Designing a minibinder against a bacterial nucleotidyltransferase domain

The site on this bacterial nucleotidyltransferase domain-containing protein poses a problem of mixed chemistry. One helix exposes methionines and a valine among glutamates and arginines, while the nearby strands and loops carry aspartates, a lysine and more hydrophobic side chains. A binder has to cover nonpolar surface while accommodating charges of both signs. All structures and binding outcomes here are computed, and none has been checked by experiment.

Target sequence: MISRITNGTISNHIAGLCQSIVDKFRPHKVILFGSYAYGTPAPDSDIDLLVVMPYAGKEMEKMVEVRRLLDSSMPVDVLVKTPHQIEEQIGLGDLFINEVLEKGKVLYEAGDS

Starting binder sequence: QSIEENLRRFRKAAYRVVLSNTPDKEEAEEKLERMVETAVELVKTKGLVSVEDLLEAAEDFLQ

Predicted complex (target, then binder):
């Protein structure tokens, strides 16, 4: 279920980005975070997305692959993490990842896998 | 889309990956600085370059 954002046009754009990611990568979860989820976005604010999915290879290569898929008139920043990385960062008390998981808006969540 | 905006977005994206891969913060900041130097040099050579191309050019510093 895609959550409503405060601006209808921006909300539709974010949903479209999420759908593109879901169609290509079949992630476990896509989370909106940062100013569009829990801050006060400015005209030049990035749309911040966390994509949780397993992947092989280097984190930056996967991040670039996801970023190149997205055709966005607005700035988009994508962070890709495996489920294992998420669990590890939670266990270490990582403040950034905990804030994203606590305050972020889950745009997409696959079933149990 | 401007050179300065793309460098800002590059720095943000690069830092998030560097921190995931480099636990020591001082080492992470040194890697980020070298990645930024690479990105700036590419911009000096080619002008406006996409964030994705900047990230690819700087990837070698994560290895």
């Amino acid at each position: 279920m895609i959550s409503r954002i405060t601006n209808g046009t921006i909300s539709n754009h974010i949903a479209g980005l999420c759908q593109s990611i879901v169609d290509k990568f079949r992630p476990h979860k896509v989370i909106l975070f940062g100013s569009y989820a829990y801050g006060t976005p400015a005209p030049d604010s990035d749309i911040d997305l966390l994509v949780v999915m397993p992947y092989a290879g280097k984190e930056m290569e996967k991040m670039v692959e996801v970023r190149r898929l997205l055709d966005s008139s607005m700035p988009v920043d994508v962070l890709v993490k495996t489920p294992h990385q998420i669990e590890e960062q939670i266990g270490l008390g990582d403040l950034f990842i905990n804030e994203v998981l606590e305050k972020g808006k889950v745009l997409y969540e696959a079933g149990d896998s | 889309q401007s050179i300065e905006e793309n460098l800002r977005r590059f720095r943000k994206a690069a830092y998030r990956v560097v921190l995931s891969n480099t636990p020591d913060k001082e080492e992470a900041e040194e890697k980020l600085e070298r990645m930024v130097e690479t990105a700036v040099e590419l911009v000096k050579t080619k002008g406006l370059v996409s964030v994705e191309d900047l990230l690819e050019a700087a990837e070698d510093f994560l290895q």

The binder is a 63-residue helical protein that meets the target mainly through helices 1 and 3. Each candidate is made from the running best and compared with it, beginning with the starting design.

Candidate 1. Judged against the running best, Val17→Ile/Leu55→Lys confers greatly diminished predicted binding. In the starting design, binder Val17 (helix 1) rests against target Glu59, Met60 and Met63, and binder Leu55 (helix 3) against target Met60, Met63, Val64 and Arg67. The candidate cannot be placed reliably on the target, so its contacts are unknown. A lysine on this hydrophobic patch, beside a positive arginine, is a plausible cause, but its effect cannot be separated from that of the isoleucine. Both mutations are dropped.

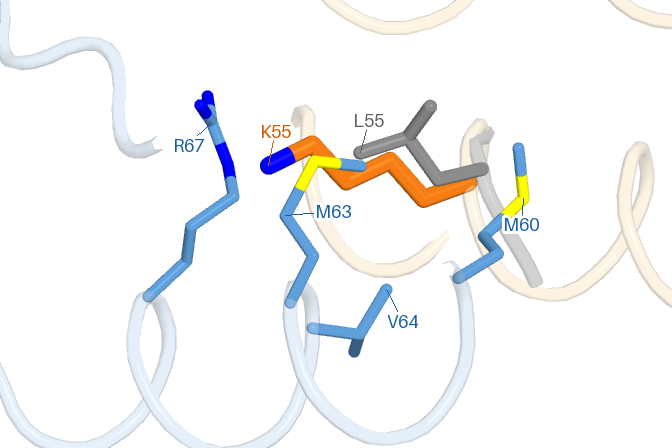
Leu55→Lys near target Met60, Met63, Val64 and Arg67, with the candidate laid onto the earlier design's pose; the old side chain is gray, the new one orange and target residues blue. Only one of the repeated predictions is pictured each time, with dashes for its possible hydrogen bonds; the text goes by what most predictions agree on, which may be fewer bonds.

Candidate 2. Predicted affinity for the target after Glu56→Leu: improved. The glutamate, on binder helix 3, touches target Val64 and forms a salt bridge with Arg68. Leucine gives up the bridge, keeps Val64 and adds target Glu61. Nearby, binder Glu59 gains hydrogen bonds to the backbone of target Glu59 and Met60. A nonpolar cover for Val64 appears to be worth more than the ion pair, perhaps also because it removes a negative charge near Glu61. Leu56 is carried forward.

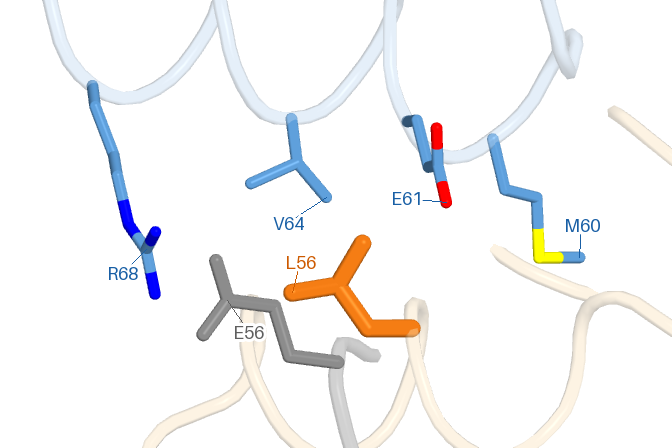
Glu56→Leu with target Met60, Glu61, Val64 and Arg68.

Candidate 3. Modelled binding to the target after Leu62→Gln: reduced. Binder Leu62, at the end of helix 3, lies against target Met60, which glutamine only grazes. A polar amide is a poor partner for methionine, and the lost hydrophobic contact probably explains the decline. Leu62 stays.

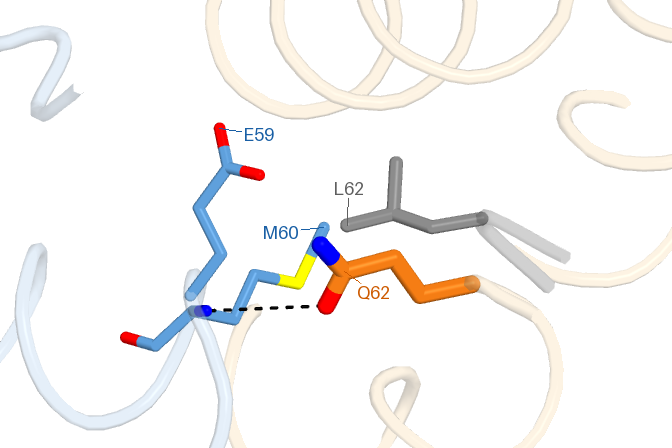
Leu62→Gln with target Glu59 and Met60.

Candidate 4. Note re Ser20→Glu: sharply weakens predicted affinity. Binder Ser20, on helix 1, hydrogen-bonds to target Lys81. Glutamate makes a salt bridge with that lysine but also brings its charge close to target Glu59, and binder Glu59 loses its hydrogen bonds to the target backbone. Repulsion and extra bulk likely outweigh the new ion pair. The mutation is not kept.

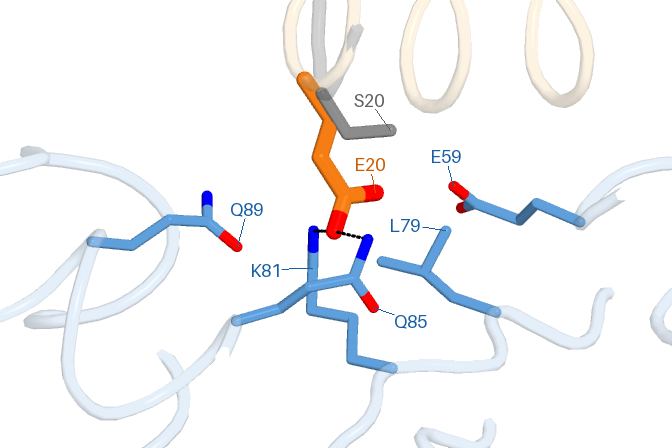
Ser20→Glu with target Glu59, Leu79, Lys81, Gln85 and Gln89, the old binder laid onto the new pose.

Candidate 5. As a result of Asp53→Glu/Ala58→Asn, predicted affinity holds about level. Both positions are on binder helix 3. Asp53 forms a salt bridge with target Arg68, whereas the longer glutamate makes only slight contact with it. Position 58 brushes target Met60 as either alanine or asparagine. Elsewhere, binder Leu19 gains contact with target Phe96. Either the lost bridge matters little or other shifts offset it. The running best is unchanged.

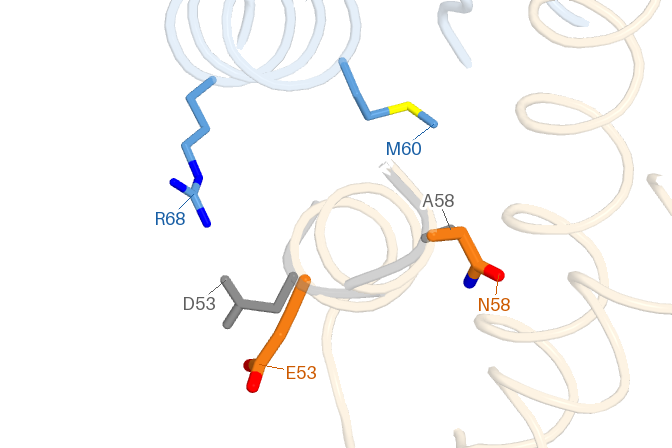
Asp53→Glu/Ala58→Asn with target Met60 and Arg68.

Candidate 6. Judged against the running best, Ala13→Met/Ala58→Phe confers much poorer computed binding. Binder Ala13, on helix 1, sits just within reach of target Arg67 and Asp77. Methionine presses against both and against Met63, while the phenylalanine on helix 3 engages target Met60 no better than alanine does. Binder Leu55 loses its contact with target Arg67. Crowding at the interface or within the binder could be responsible, but neither mutation is tested alone. Both are discarded.

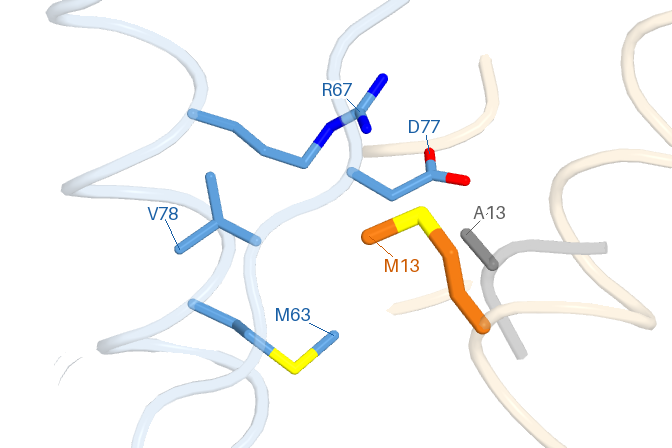
Ala13→Met with target Met63, Arg67, Asp77 and Val78.

Candidate 7. Predicted affinity for the target after Val17→Phe: improved. This helix 1 position keeps the same target partners, Glu59, Met60 and Met63, and a few contacts elsewhere lapse, including that of binder Leu55 with target Val64. The contacts alone therefore do not explain the gain. Aromatic rings pair well with methionine, and the larger side chain may fill this patch more completely. Phe17 joins Leu56 in the running best.

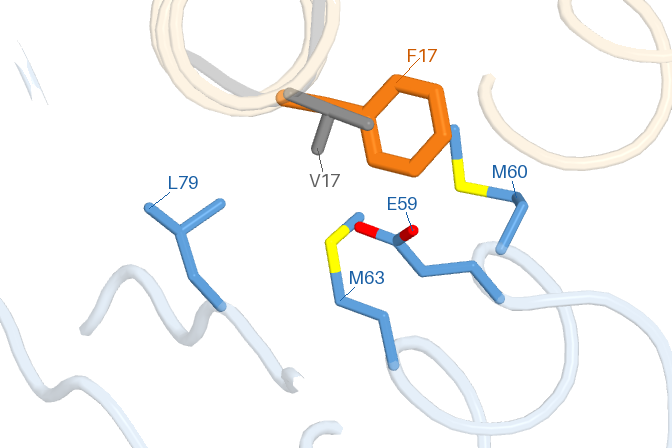
Val17→Phe with target Glu59, Met60, Met63 and Leu79.

Candidate 8. Modelled binding to the target after Arg16→Val: essentially unchanged. Binder Arg16, on helix 1, leans on target Phe33 and forms a salt bridge with Asp48. Valine keeps Phe33 and exchanges the bridge for contact with target Leu79. The position borders both acidic and hydrophobic surface, and the two kinds of contact seem to be of similar value here. Arg16 remains in the running best.

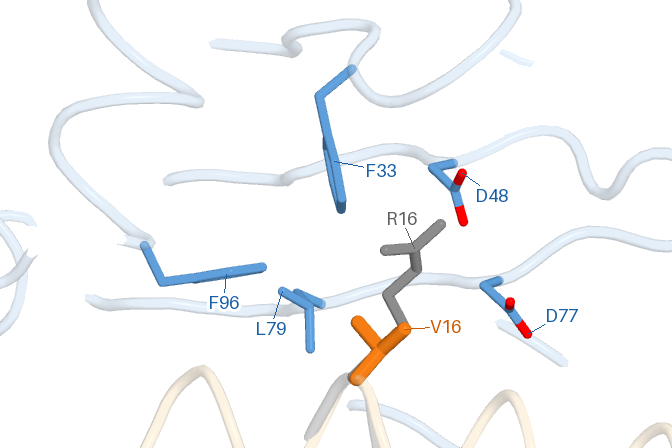
Arg16→Val with target Phe33, Asp48, Asp77, Leu79 and Phe96.

Candidate 9. Note re Glu52→Tyr: greatly weakens predicted affinity. Binder Glu52, on helix 3, lies along target Val64, Arg67 and Arg68 and forms a salt bridge with Arg67. Tyrosine touches the same residues but has no charge to offer. Binder Asp53 also loses its bridge to target Arg68, and binder Leu55 its contact with Arg67. The arginine pair appears to need an acidic partner at position 52, although the bulk of the ring may contribute. Glu52 stays.

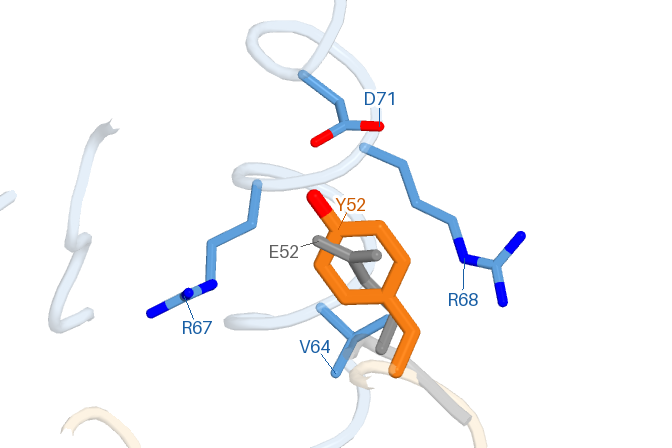
Glu52→Tyr with target Val64, Arg67, Arg68 and Asp71.

Candidate 10. As a result of Leu19→Phe, computed affinity stays about the same. Binder Leu19, on helix 1, only skims target Asp94 and Phe96, and phenylalanine makes no lasting contact with the target at all. The position seems too peripheral for an aromatic ring to add anything. The mutation is set aside.

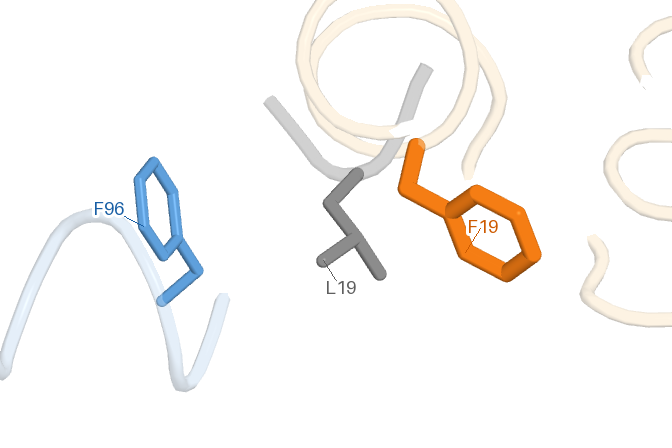
Leu19→Phe with target Phe96.

Candidate 11. Judged against the running best, Leu55→Met confers diminished predicted binding. Both side chains reach from binder helix 3 to target Met60, Met63 and Arg67, so the local contacts give no clear reason. Farther along, binder Asp60 loses a salt bridge with target Lys58. Branched leucine may fit this patch more snugly than flexible methionine, and with less loss of freedom. Leu55 is retained.

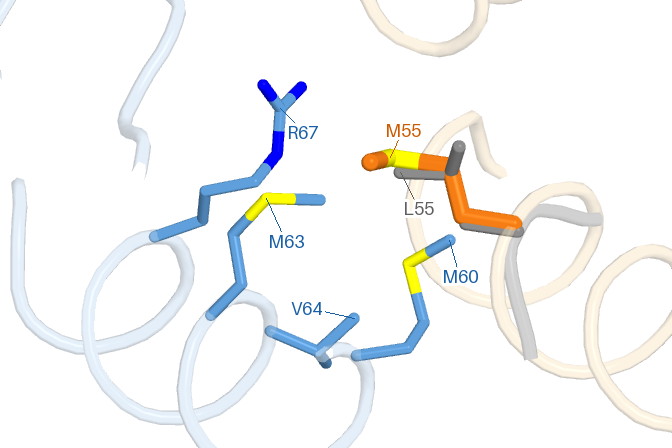
Leu55→Met with target Met60, Met63, Val64 and Arg67.

Candidate 12. Predicted affinity for the target after Ser20→Trp: reduced. In the current running best, binder Ser20 nestles against target Leu79 and Phe96, hydrogen-bonds to Lys81 through its side chain, and bonds to Lys81 and Gln89 through its backbone. Tryptophan spreads over target Leu50, Leu79, Lys81, Gln89, Phe96 and Ile97 and hydrogen-bonds to Gln89, but the rest of the serine's network is gone. The wider contact apparently does not repay the loss of those polar bonds. The mutation is dropped.

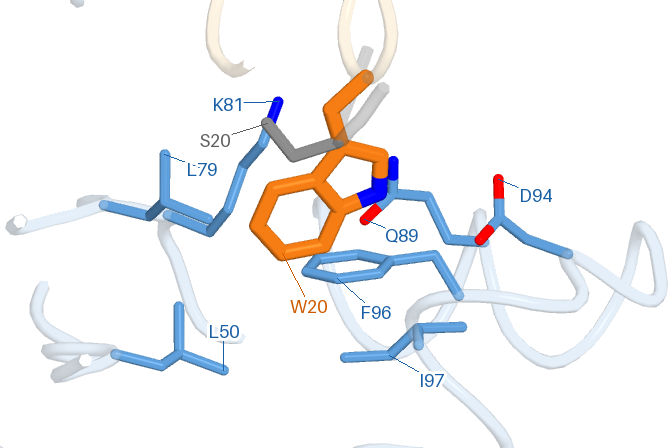
Ser20→Trp with target Leu50, Leu79, Lys81, Gln89, Asp94, Phe96 and Ile97.

Candidate 13. Modelled binding to the target after Ser20→Gly: reduced. Glycine preserves the backbone hydrogen bonds to target Lys81 and Gln89 but loses the hydroxyl bond to Lys81 and the contacts with Leu79 and Phe96. It may also loosen binder helix 1. Taken with glutamate and tryptophan, this suggests that smallness alone is insufficient and that the site favors a small, neutral hydrogen-bonding group. Ser20 stays.

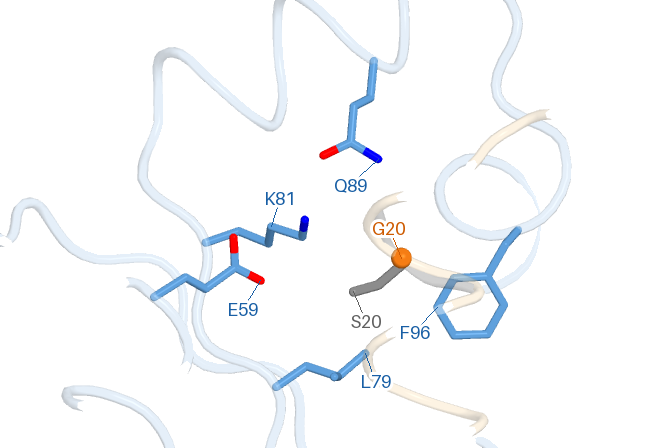
Ser20→Gly with target Glu59, Leu79, Lys81, Gln89 and Phe96.

Candidate 14. Note re Arg16→Lys/Glu59→Ser: improves predicted affinity. On binder helix 1, Arg16 touches target Phe33 and pairs only with Asp48. Lysine leaves Phe33 and forms salt bridges across target Asp46, Asp48 and Asp77. On helix 3, serine keeps the glutamate's contact with target Met60 while removing a negative charge from the neighborhood of target Glu61. Binder Asp60 loses its bridge to target Lys58. Fuller engagement of the aspartates and relief of repulsion are both plausible, and the credit cannot be divided. Both mutations are carried forward.

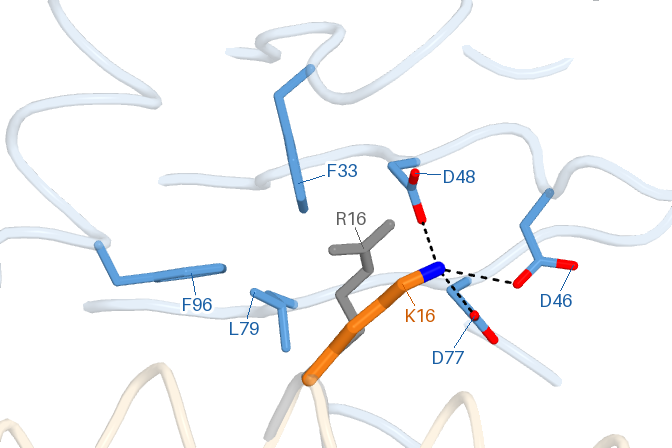
Arg16→Lys with target Phe33, Asp46, Asp48, Asp77, Leu79 and Phe96.

Candidate 15. As a result of Leu56→Phe, predicted affinity decreases. From binder helix 3, Leu56 spans target Met60, Glu61 and Val64, whereas phenylalanine keeps only Glu61. Binder Met35 and Leu62 pick up contact with target Met60, evidently without making good the loss. The rigid ring seems unable to lie across the hydrophobic surface as leucine does. Leu56 stays.

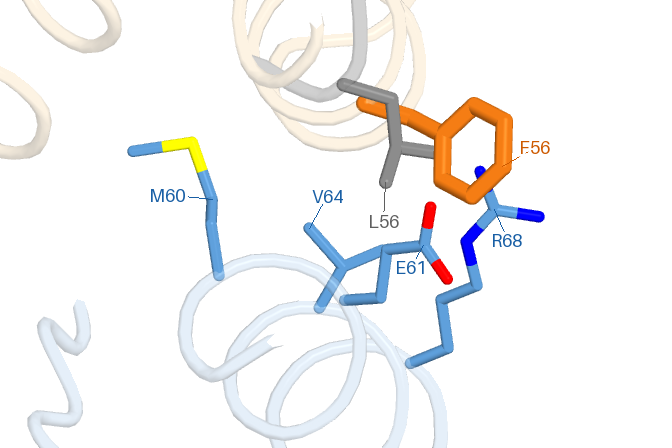
Leu56→Phe with target Met60, Glu61, Val64 and Arg68.

Candidate 16. Judged against the running best, Ala13→Ser/Lys44→Arg confers no appreciable change in predicted binding. On binder helix 1, serine turns the alanine's faint contacts with target Arg67 and Asp77 into hydrogen bonds. Position 44, on helix 2, has no persistent target contact with either side chain. The new bonds may merely replace those the polar groups would make with water. Neither mutation is adopted.

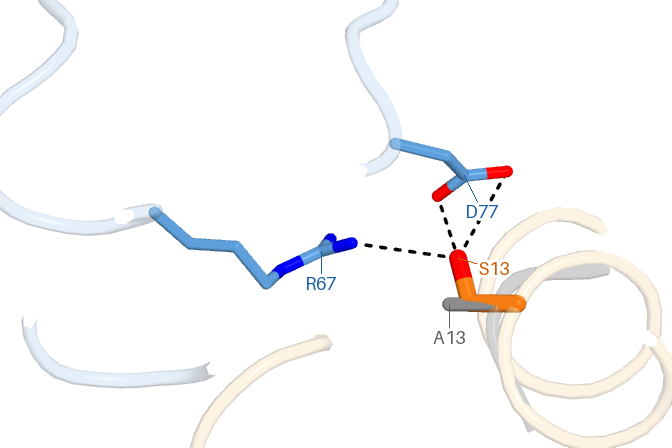
Ala13→Ser with target Arg67 and Asp77.

The best design overall is candidate 14, which differs from the start by Arg16→Lys/Val17→Phe/Glu56→Leu/Glu59→Ser. Its predicted binding is far better than that of the starting design, and its interface is modelled with confidence.

Final binder sequence: QSIEENLRRFRKAAYKFVLSNTPDKEEAEEKLERMVETAVELVKTKGLVSVEDLLLAASDFLQ

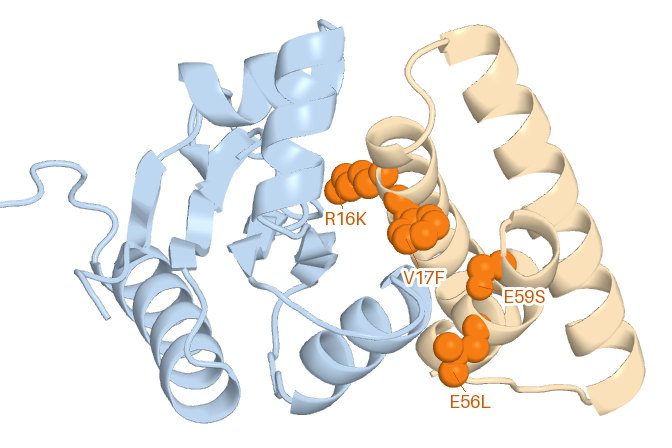
The whole final complex, with the target pale blue, the binder pale orange and the side chains that differ from the start shown as orange spheres.

For this target, the predictions favor a well-fitted hydrophobic center over its Met60, Met63 and Val64, made from an aromatic ring at binder position 17 and leucines at 55 and 56. Shape appears to matter as much as hydrophobicity, since methionine at 55 and phenylalanine at 56 both fare worse. Leucine is also preferred to glutamine at 62, though it makes no steady contact in the final model.

Around that center, the predictions favor matched polar groups. Binder position 52 calls for an acid facing target Arg67, with Asp53 pairing with Arg68 in what seems a less critical role. Position 20 calls for serine at target Lys81, with binder Asn21 bonding to target Glu59 and Lys81 alongside. Lysine at binder 16, facing the target's aspartate cluster, and neutral serine at binder 59 are favored as a pair.

The changes to avoid, on these predictions, are an acid, a bulky ring or glycine at binder position 20, and tyrosine in place of the acid at 52. Lysine at 55 and large side chains at 13 and 58 are also suspect, though each is seen only in combination. The substitutions tried at the peripheral binder positions 19 and 44 bring no predicted gain.